# Designing a minibinder against 4-hydroxybenzoyl-CoA thioesterase

The starting design was an 83-residue minibinder set along a strand edge of 4-hydroxybenzoyl-CoA thioesterase from Rhodococcus.

Target sequence: MGQQAFTYEIQVRWGDSDRLGHVNNTRFMEYMQEARIAFLTTELRAAGAQPGAMVVRKMDVEFLRPVTDASGPLTIDVSVLHVGNSSYTIRHVVTNRDGVHCATGDALLVAFDVKTERSRPLSEAERDGLEKYLAPVTTG

Starting design: GELHVEAEKIDAEFGAGDSFSLSVEPDGNRVFITVRLNLNGETYEPPFTYVLDSPEAARRAAARVRVRITVDGETVEIPFFDQ

Backbone model:
């Protein structure tokens, strides 16, 4: 059963690794943000949405495998776990060049109106764009 | 107004089975920020609470949180910002 995911490629730079070639796992959060920004600007804009102001309220990252500069390019698959009225949850799945699952990160984002400085409802275009990537509901 | 949160763990690295959690919650005139690091079976979870002049100031600050994490001598900034 296929799920729709936005796929983004990350090149691991030599400067991202230590003297043993290992990438500090804190870098995964930067990689995930890069993929998330690419997803929002590419796919929501293609659906007619303006990306707008989006803020992260919660983020949870689990590290499963180390990454080295030889593990690249990394693939980050971005999917949507939930779409609320003003918020949504994005999952980032990181795999290395061999297809091994290295990390998973989930981020809860809230749409903001920069003038009122309050959360705002997602627009129809934003909702439609996110729902194209909505992962299947899991029980339990 | 940006909020700058710094968390440092000099003698640890993230490895398999480790995790990181962040939450930012404005409530009234306060912003509660939780940074949790689970490293080698141990949990480090310093709480951060900021008091702002108004609920509007708290919401504004919560949208502009910058988290700096230093692990094993390497510092990474995790940007949480609007686009």
């Amino acid at each position: 059963m296929g799920q729709q995911a936005f796929t983004y490629e990350i090149q691991v730079r030599w400067g991202d690794s230590d003297r043993l070639g290992h990438v500090n796992n804190t870098r995964f959060m930067e990689y995930m943000q890069e993929a998330r920004i690419a997803f929002l600007t590419t796919e929501l804009r293609a659906a007619g949405a303006q990306p707008g102001a989006m803020v992260v309220r919660k983020m949870d990252v689990e590290f499963l495998r180390p990454v080295t500069d030889a593990s690249g390019p990394l693939t980050i698959d971005v999917s949507v776990l939930h779409v609320g009225n003003s918020s949504y949850t994005i999952r980032h799945v990181v795999t290395n060049r061999d297809g091994v699952h290295c990390a998973t990160g989930d981020a809860l984002l809230v749409a903001f109106d920069v003038k009122t400085e309050r959360s705002r409802p997602l627009s129809e275009a934003e909702r439609d764009g996110l729902e194209k990537y909505l992962a299947p509901v899991t029980t339990g | 107004g940006e909020l700058h949160v710094e968390a440092e763990k000099i003698d640890a690295e993230f490895g398999a089975g480790d995790s990181f959690s962040l939450s930012v919650e404005p409530d009234g005139n306060r912003v509660f920020i939780t940074v949790r690091l689970n490293l080698n079976g141990e949990t480090y979870e310093p709480p951060f609470t900021y008091v702002l002049d108004s609920p509007e100031a708290a919401r504004r600050a919560a949208a502009r949180v910058r988290v700096r994490i230093t692990v094993d001598g390497e510092t990474v900034e995790i940007p949480f910002f609007d686009q």

Binder strand 2 paired with the target through backbone hydrogen bonds to Arg57, Met59, Val61 and Phe63. Binder strands 6 and 7 lay against the target helix carrying Thr26, Met29 and Glu30, while binder helix 1 met target Phe112, Glu117 and Arg118.

All structures and changes in binding were computed predictions, unconfirmed by measurement. Each design was compared with the baseline, the best design up to that point.

## Design 1: Val76Glu

Val76Glu ranked worse. The binder's valine had packed against target Thr26, Arg27 and Glu30. Glutamate kept only the Thr26 contact and sat near Glu30, so lost packing and charge repulsion probably both contributed.

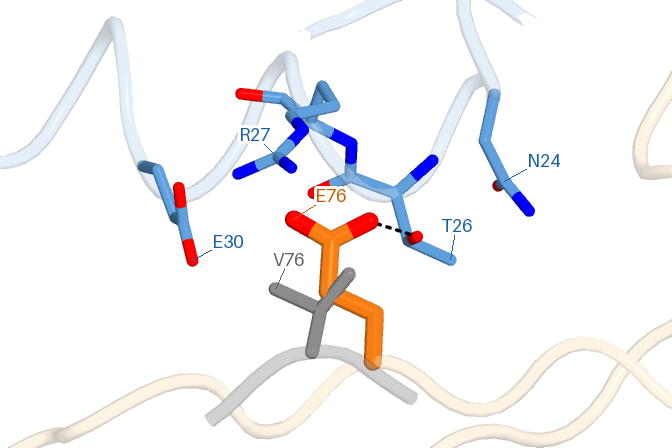
Val76Glu near target Thr26, Arg27 and Glu30, with the old side chain gray, the new one orange and target residues blue. These views use one predicted model apiece and draw its polar contacts as dashes; only those that persist from model to model count as bonds in the text.

## Design 2: Phe14Leu and Arg60Leu

Together, Phe14Leu and Arg60Leu ranked far worse. In a binder loop, Leu14 still touched target Asn25 but lost the backbone hydrogen bond to it and the packing on Phe63. In helix 1, Leu60 rested on target Glu117 without arginine's salt bridge. Either edit could have caused the drop.

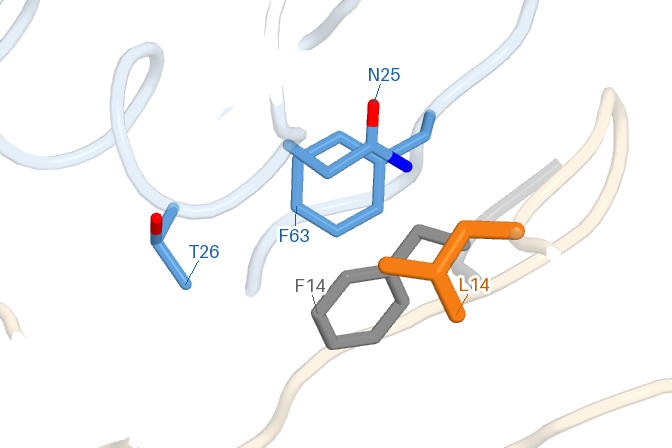
Phe14Leu beside target Asn25, Thr26 and Phe63.

## Design 3: Leu22Glu and Glu77His

Leu22Glu with Glu77His ranked far worse. Binder residue 22 kept its backbone bond to target Met59, and residue 77 had no lasting target contact before or after. The contacts did not explain the fall, though a charge replacing leucine may have disturbed hydrophobic packing.

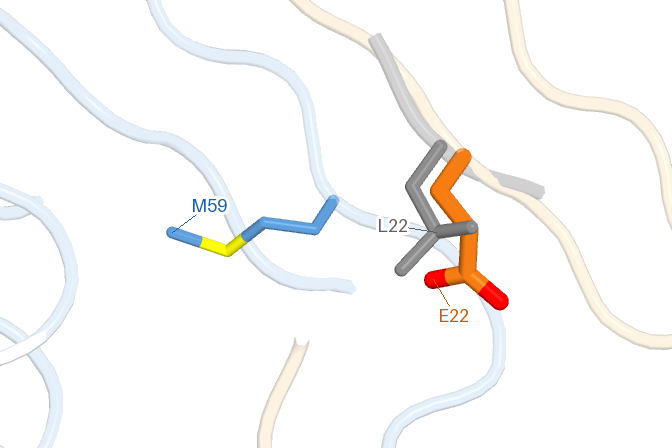
Leu22Glu beside target Met59.

## Design 4: Phe14Gly

Phe14Gly ranked about the same. Glycine gave up the ring's packing on target Asn25 and Phe63 and only grazed the surface. Binder Phe20 now reached Phe63 and Val76 reached target Met29, perhaps compensating. The original ring was evidently dispensable.

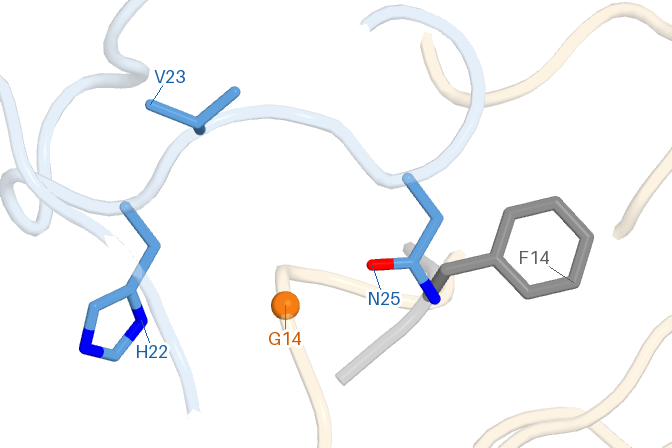
Phe14Gly near target His22, Val23 and Asn25, with the old binder superimposed on the new pose.

## Design 5: Ser19Arg and Phe20Leu

Ser19Arg and Phe20Leu, both in strand 2, ranked better and became the baseline. Serine had hardly reached the target, whereas arginine formed salt bridges with its Asp60 and Glu62. Leu20 kept the backbone bond to target Val61 and the packing on Met29, and traded Val61 packing for Phe63. Charge pairing was a plausible benefit, but neither edit was tested alone.

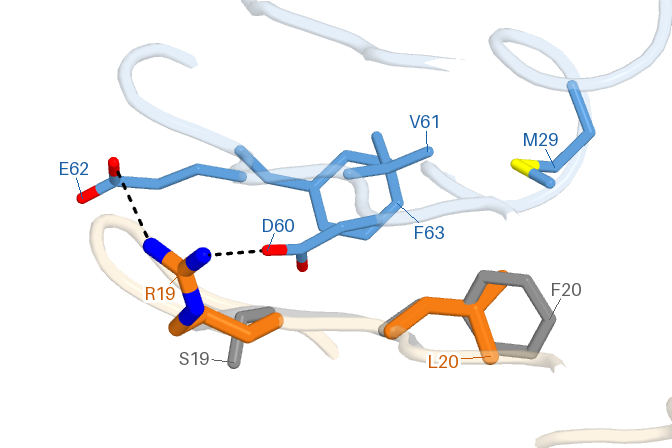
Ser19Arg and Phe20Leu among target Met29, Asp60, Val61, Glu62 and Phe63.

## Design 6: Ala16Pro and Glu56Arg

Ala16Pro plus Glu56Arg left the ranking about level. Binder residue 16 only brushed target Phe63 and Leu64 either way. In helix 1, Arg56 replaced a faint contact with a salt bridge to target Glu117 and a hydrogen bond to the Lys115 backbone. The baseline stayed despite this attractive chemistry.

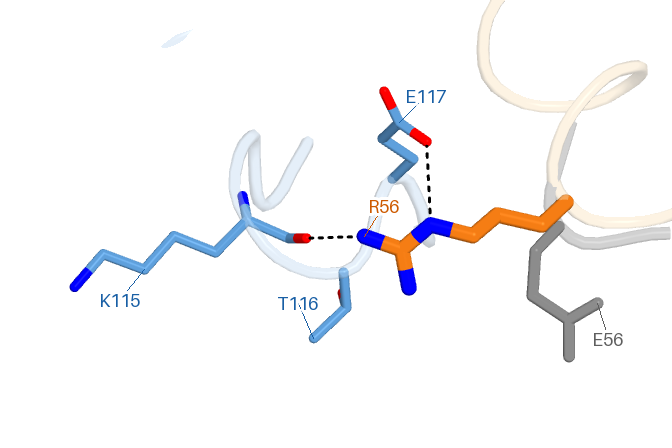
Glu56Arg beside target Lys115, Thr116 and Glu117.

## Design 7: Leu22Ile and Phe80Met

The pair Leu22Ile and Phe80Met ranked better and was carried forward. Like their predecessors, Ile22 bonded to the backbone of target Met59, and Met80 both bonded to and packed on Val56. Elsewhere, binder Arg64 and Asp82 gained salt bridges to target Glu117 and Arg36, while Arg19 lost its bridge to Asp60. The new hydrophobic shapes may have fitted better, but the contacts showed no clear cause.

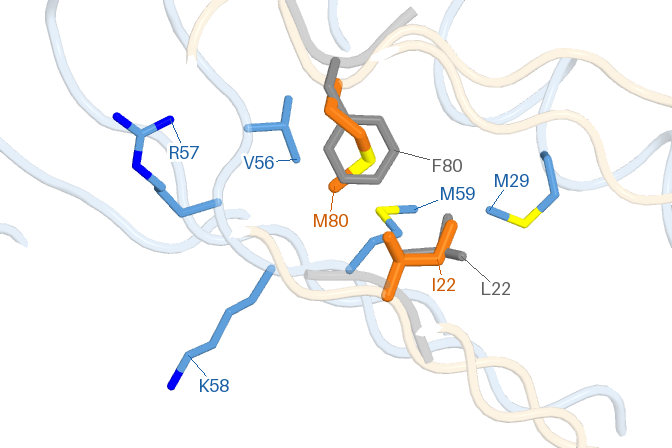
Leu22Ile and Phe80Met near target Met29, Val56 and Met59.

## Design 8: Phe14Trp

Phe14Trp ranked better and set a new baseline. Tryptophan preserved the packing that phenylalanine now made on target Asn25, Thr26 and Phe63, and added a hydrogen bond to Asn24. Its larger ring carries an NH donor, which probably suited this partly polar patch.

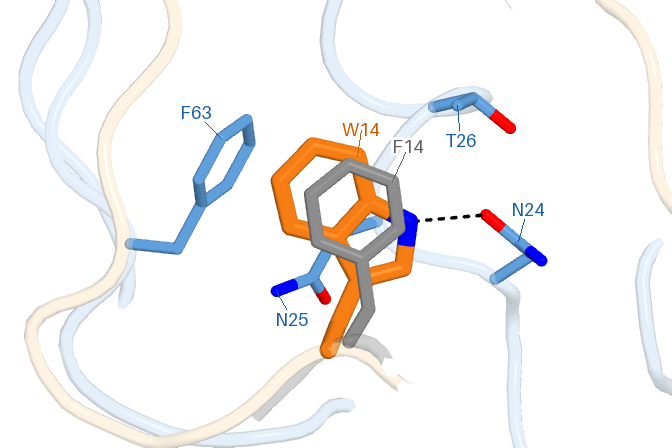
Phe14Trp against target Asn24, Asn25, Thr26 and Phe63.

## Design 9: Ser21Arg

Ser21Arg made little difference to the ranking. In strand 2, serine's hydrogen bond to target Asp60 gave way to packing and a salt bridge. However, binder Arg19 lost target Glu62 and Leu20 lost Phe63, so the gains and losses may have cancelled.

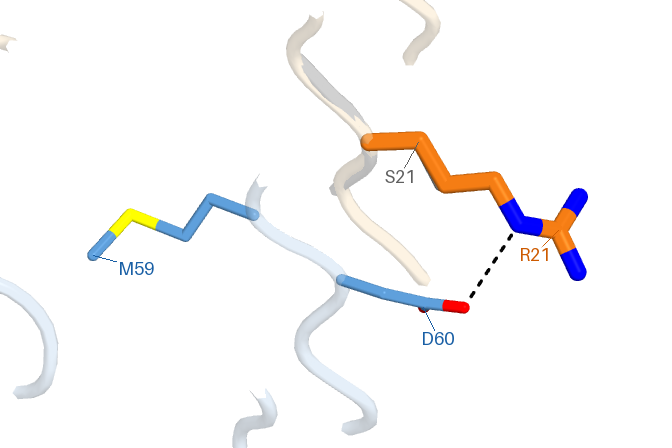
Ser21Arg beside target Met59 and Asp60.

## Design 10: Glu56Arg

On its own, Glu56Arg ranked about even with the baseline. Glutamate had made no lasting contact, while arginine bonded to the backbone of target Lys115 and packed on Glu117. Binder Arg59 also gained contacts with target Thr116 and Glu117. These exposed interactions may have offered little over those with water.

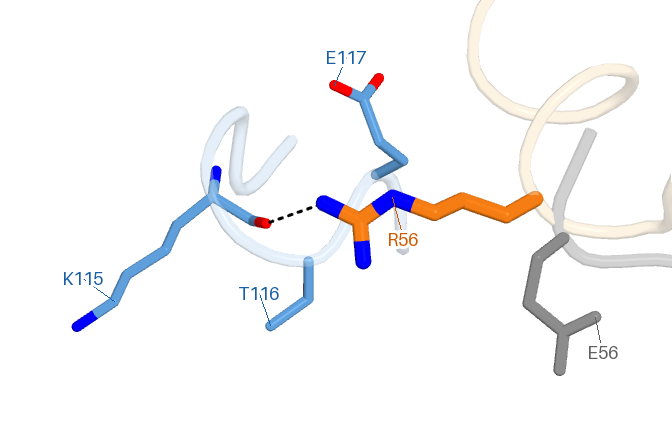
Glu56Arg near target Lys115, Thr116 and Glu117.

## Design 11: Trp14Phe and Ser23Glu

Combining Trp14Phe with Ser23Glu ranked worse. Phenylalanine retained the ring packing but lost the hydrogen bond to target Asn24. In strand 2, Glu23 packed on target Lys58, which serine had only skimmed. The decline was consistent with undoing design 8, although Glu23 could have contributed.

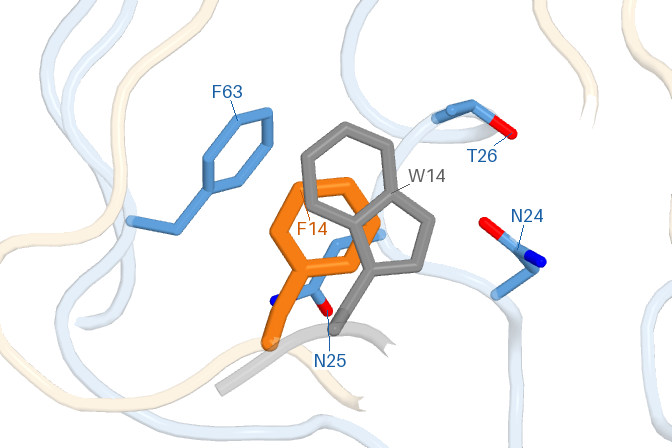
Trp14Phe beside target Asn24, Asn25, Thr26 and Phe63.

## Design 12: Asp18Glu, Arg59Met and Ala63Val

Asp18Glu, Arg59Met and Ala63Val together ranked worse. Binder Glu18 kept the backbone bond to target Phe63. In helix 1, Met59 removed a like-charge pairing with target Arg118 but also the packing against it, and Val63 added target Val55 to its Phe112 contact. Lost packing or crowding by valine might have outweighed the charge relief, but no edit was isolated.

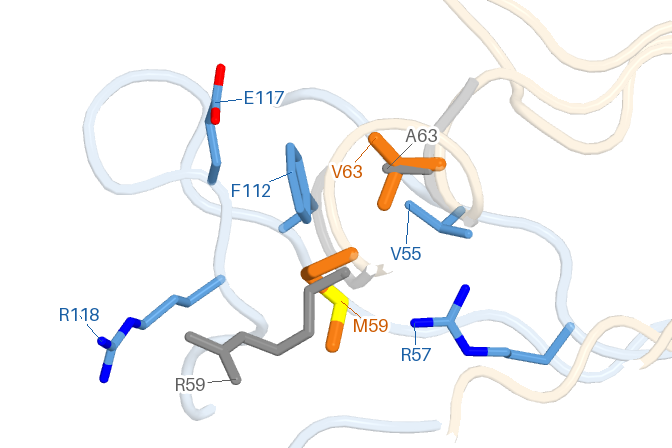
Arg59Met and Ala63Val near target Val55, Arg57, Phe112, Glu117 and Arg118.

## Design 13: Pro79Glu

Pro79Glu alone ranked far worse. The strand 7 proline had packed on target Gln33, whereas glutamate made no persistent contact. Binder Trp14, Val71 and Glu74 all lost contacts with target Asn24, suggesting that the rigid proline had helped position a wider stretch of the interface.

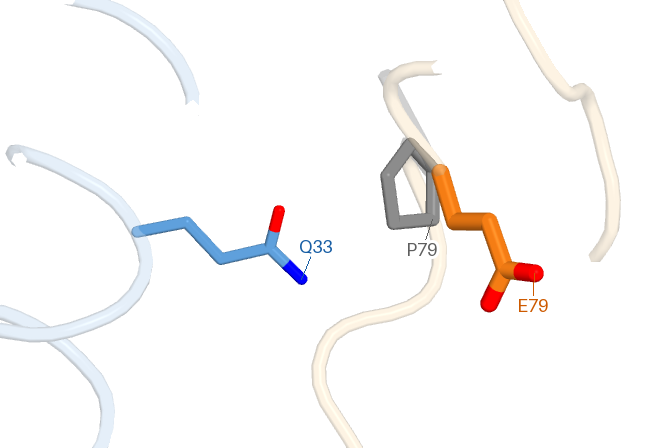
Pro79Glu beside target Gln33.

## Design 14: Ala16Pro, Ser21Arg and Glu56Arg

With Ala16Pro, Ser21Arg and Glu56Arg, the ranking was essentially unchanged. Binder Pro16 stayed peripheral, and Arg21 packed on target Asp60 without serine's hydrogen bond. Arg56 bonded to the target's Lys115 backbone and bridged to Glu117. Binder Arg19 again lost target Glu62, hinting that the neighboring arginines interfered with each other.

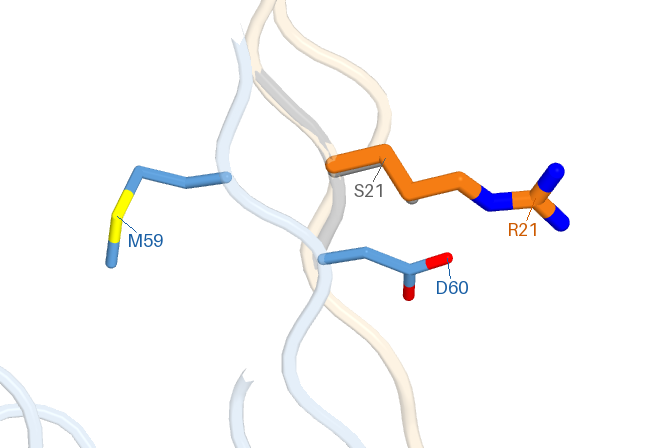
Ser21Arg near target Met59 and Asp60.

## Design 15: Trp14Phe and Ser21Arg

Trp14Phe paired with Ser21Arg ranked worse. Binder residues 14 and 71 lost their hydrogen bonds to target Asn24, and Arg21 bridged to Asp60 while Arg19 lost Glu62. Since Ser21Arg alone had been neutral, removing tryptophan was the likelier cause.

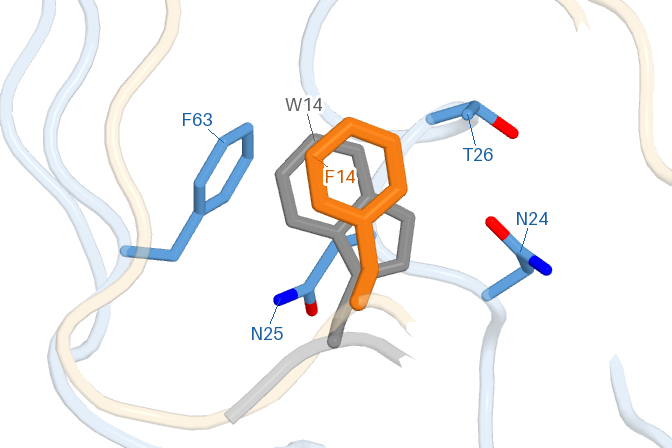
Trp14Phe near target Asn24, Asn25, Thr26 and Phe63.

## Design 16: Leu39Ile, Glu42Arg and Glu56Arg

Leu39Ile, Glu42Arg and Glu56Arg ranked better and were kept. Binder positions 39 and 42, in strands 3 and 4, had no stable target contact before or after. Arg56 and Arg59 engaged target Lys115, Thr116 and Glu117 as in design 10. Because Glu56Arg alone had been neutral, the gain seemed to need one or both other edits, perhaps through the binder's fold or overall charge.

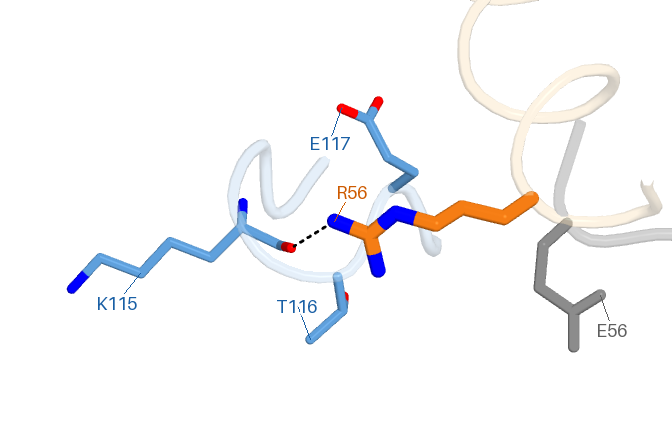
Glu56Arg alongside target Lys115, Thr116 and Glu117.

## The final design

Design 16 was the best overall and ranked far better than the start, with a confidently predicted interface. It carried Phe14Trp, Ser19Arg, Phe20Leu, Leu22Ile, Leu39Ile, Glu42Arg, Glu56Arg and Phe80Met.

Final design: GELHVEAEKIDAEWGAGDRLSISVEPDGNRVFITVRLNINGRTYEPPFTYVLDSPRAARRAAARVRVRITVDGETVEIPMFDQ

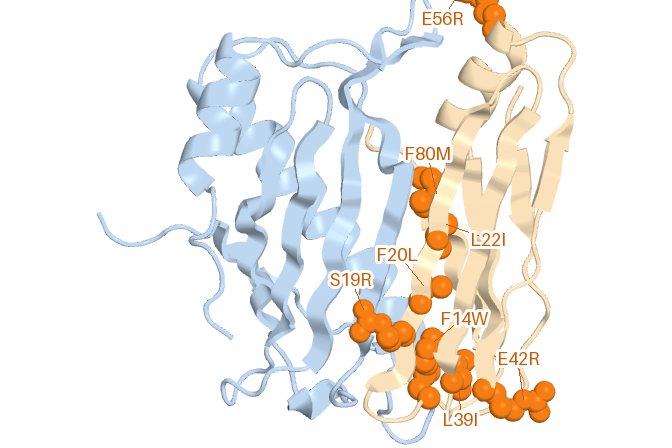
The final complex, with the target pale blue, the binder pale orange and side chains that differ from the start as orange spheres.

## What this target wanted from a binder

The predictions favored a binder strand paired with the target backbone from Arg57 to Phe63, backed by Met80 and Asp82 bonding to the backbone of target Val56 and Met54. Among side chains, the clearest preferences were tryptophan at binder position 14, bonding to target Asn24; valine at 76, packing on Thr26 and Glu30; and proline at 79, resting on Gln33.

With less certainty, since these edits came in pairs, they favored arginine at 19 facing target Asp60 and Glu62, and hydrophobic residues at 20, 22 and 80. Serine sufficed at 21. The best design also kept arginines at 59 and 60 and alanine at 63, facing the target surface formed by Phe112, Glu117 and Arg118. Further arginines at 21 or 56 added contacts but no predicted gain alone.

The predictions disfavored glutamate at binder positions 76 and 79, and possibly at 22, where it replaced a nonpolar side chain. They also argued against giving up Trp14 and, tentatively, against swapping the arginines at 59 or 60 for hydrophobic residues.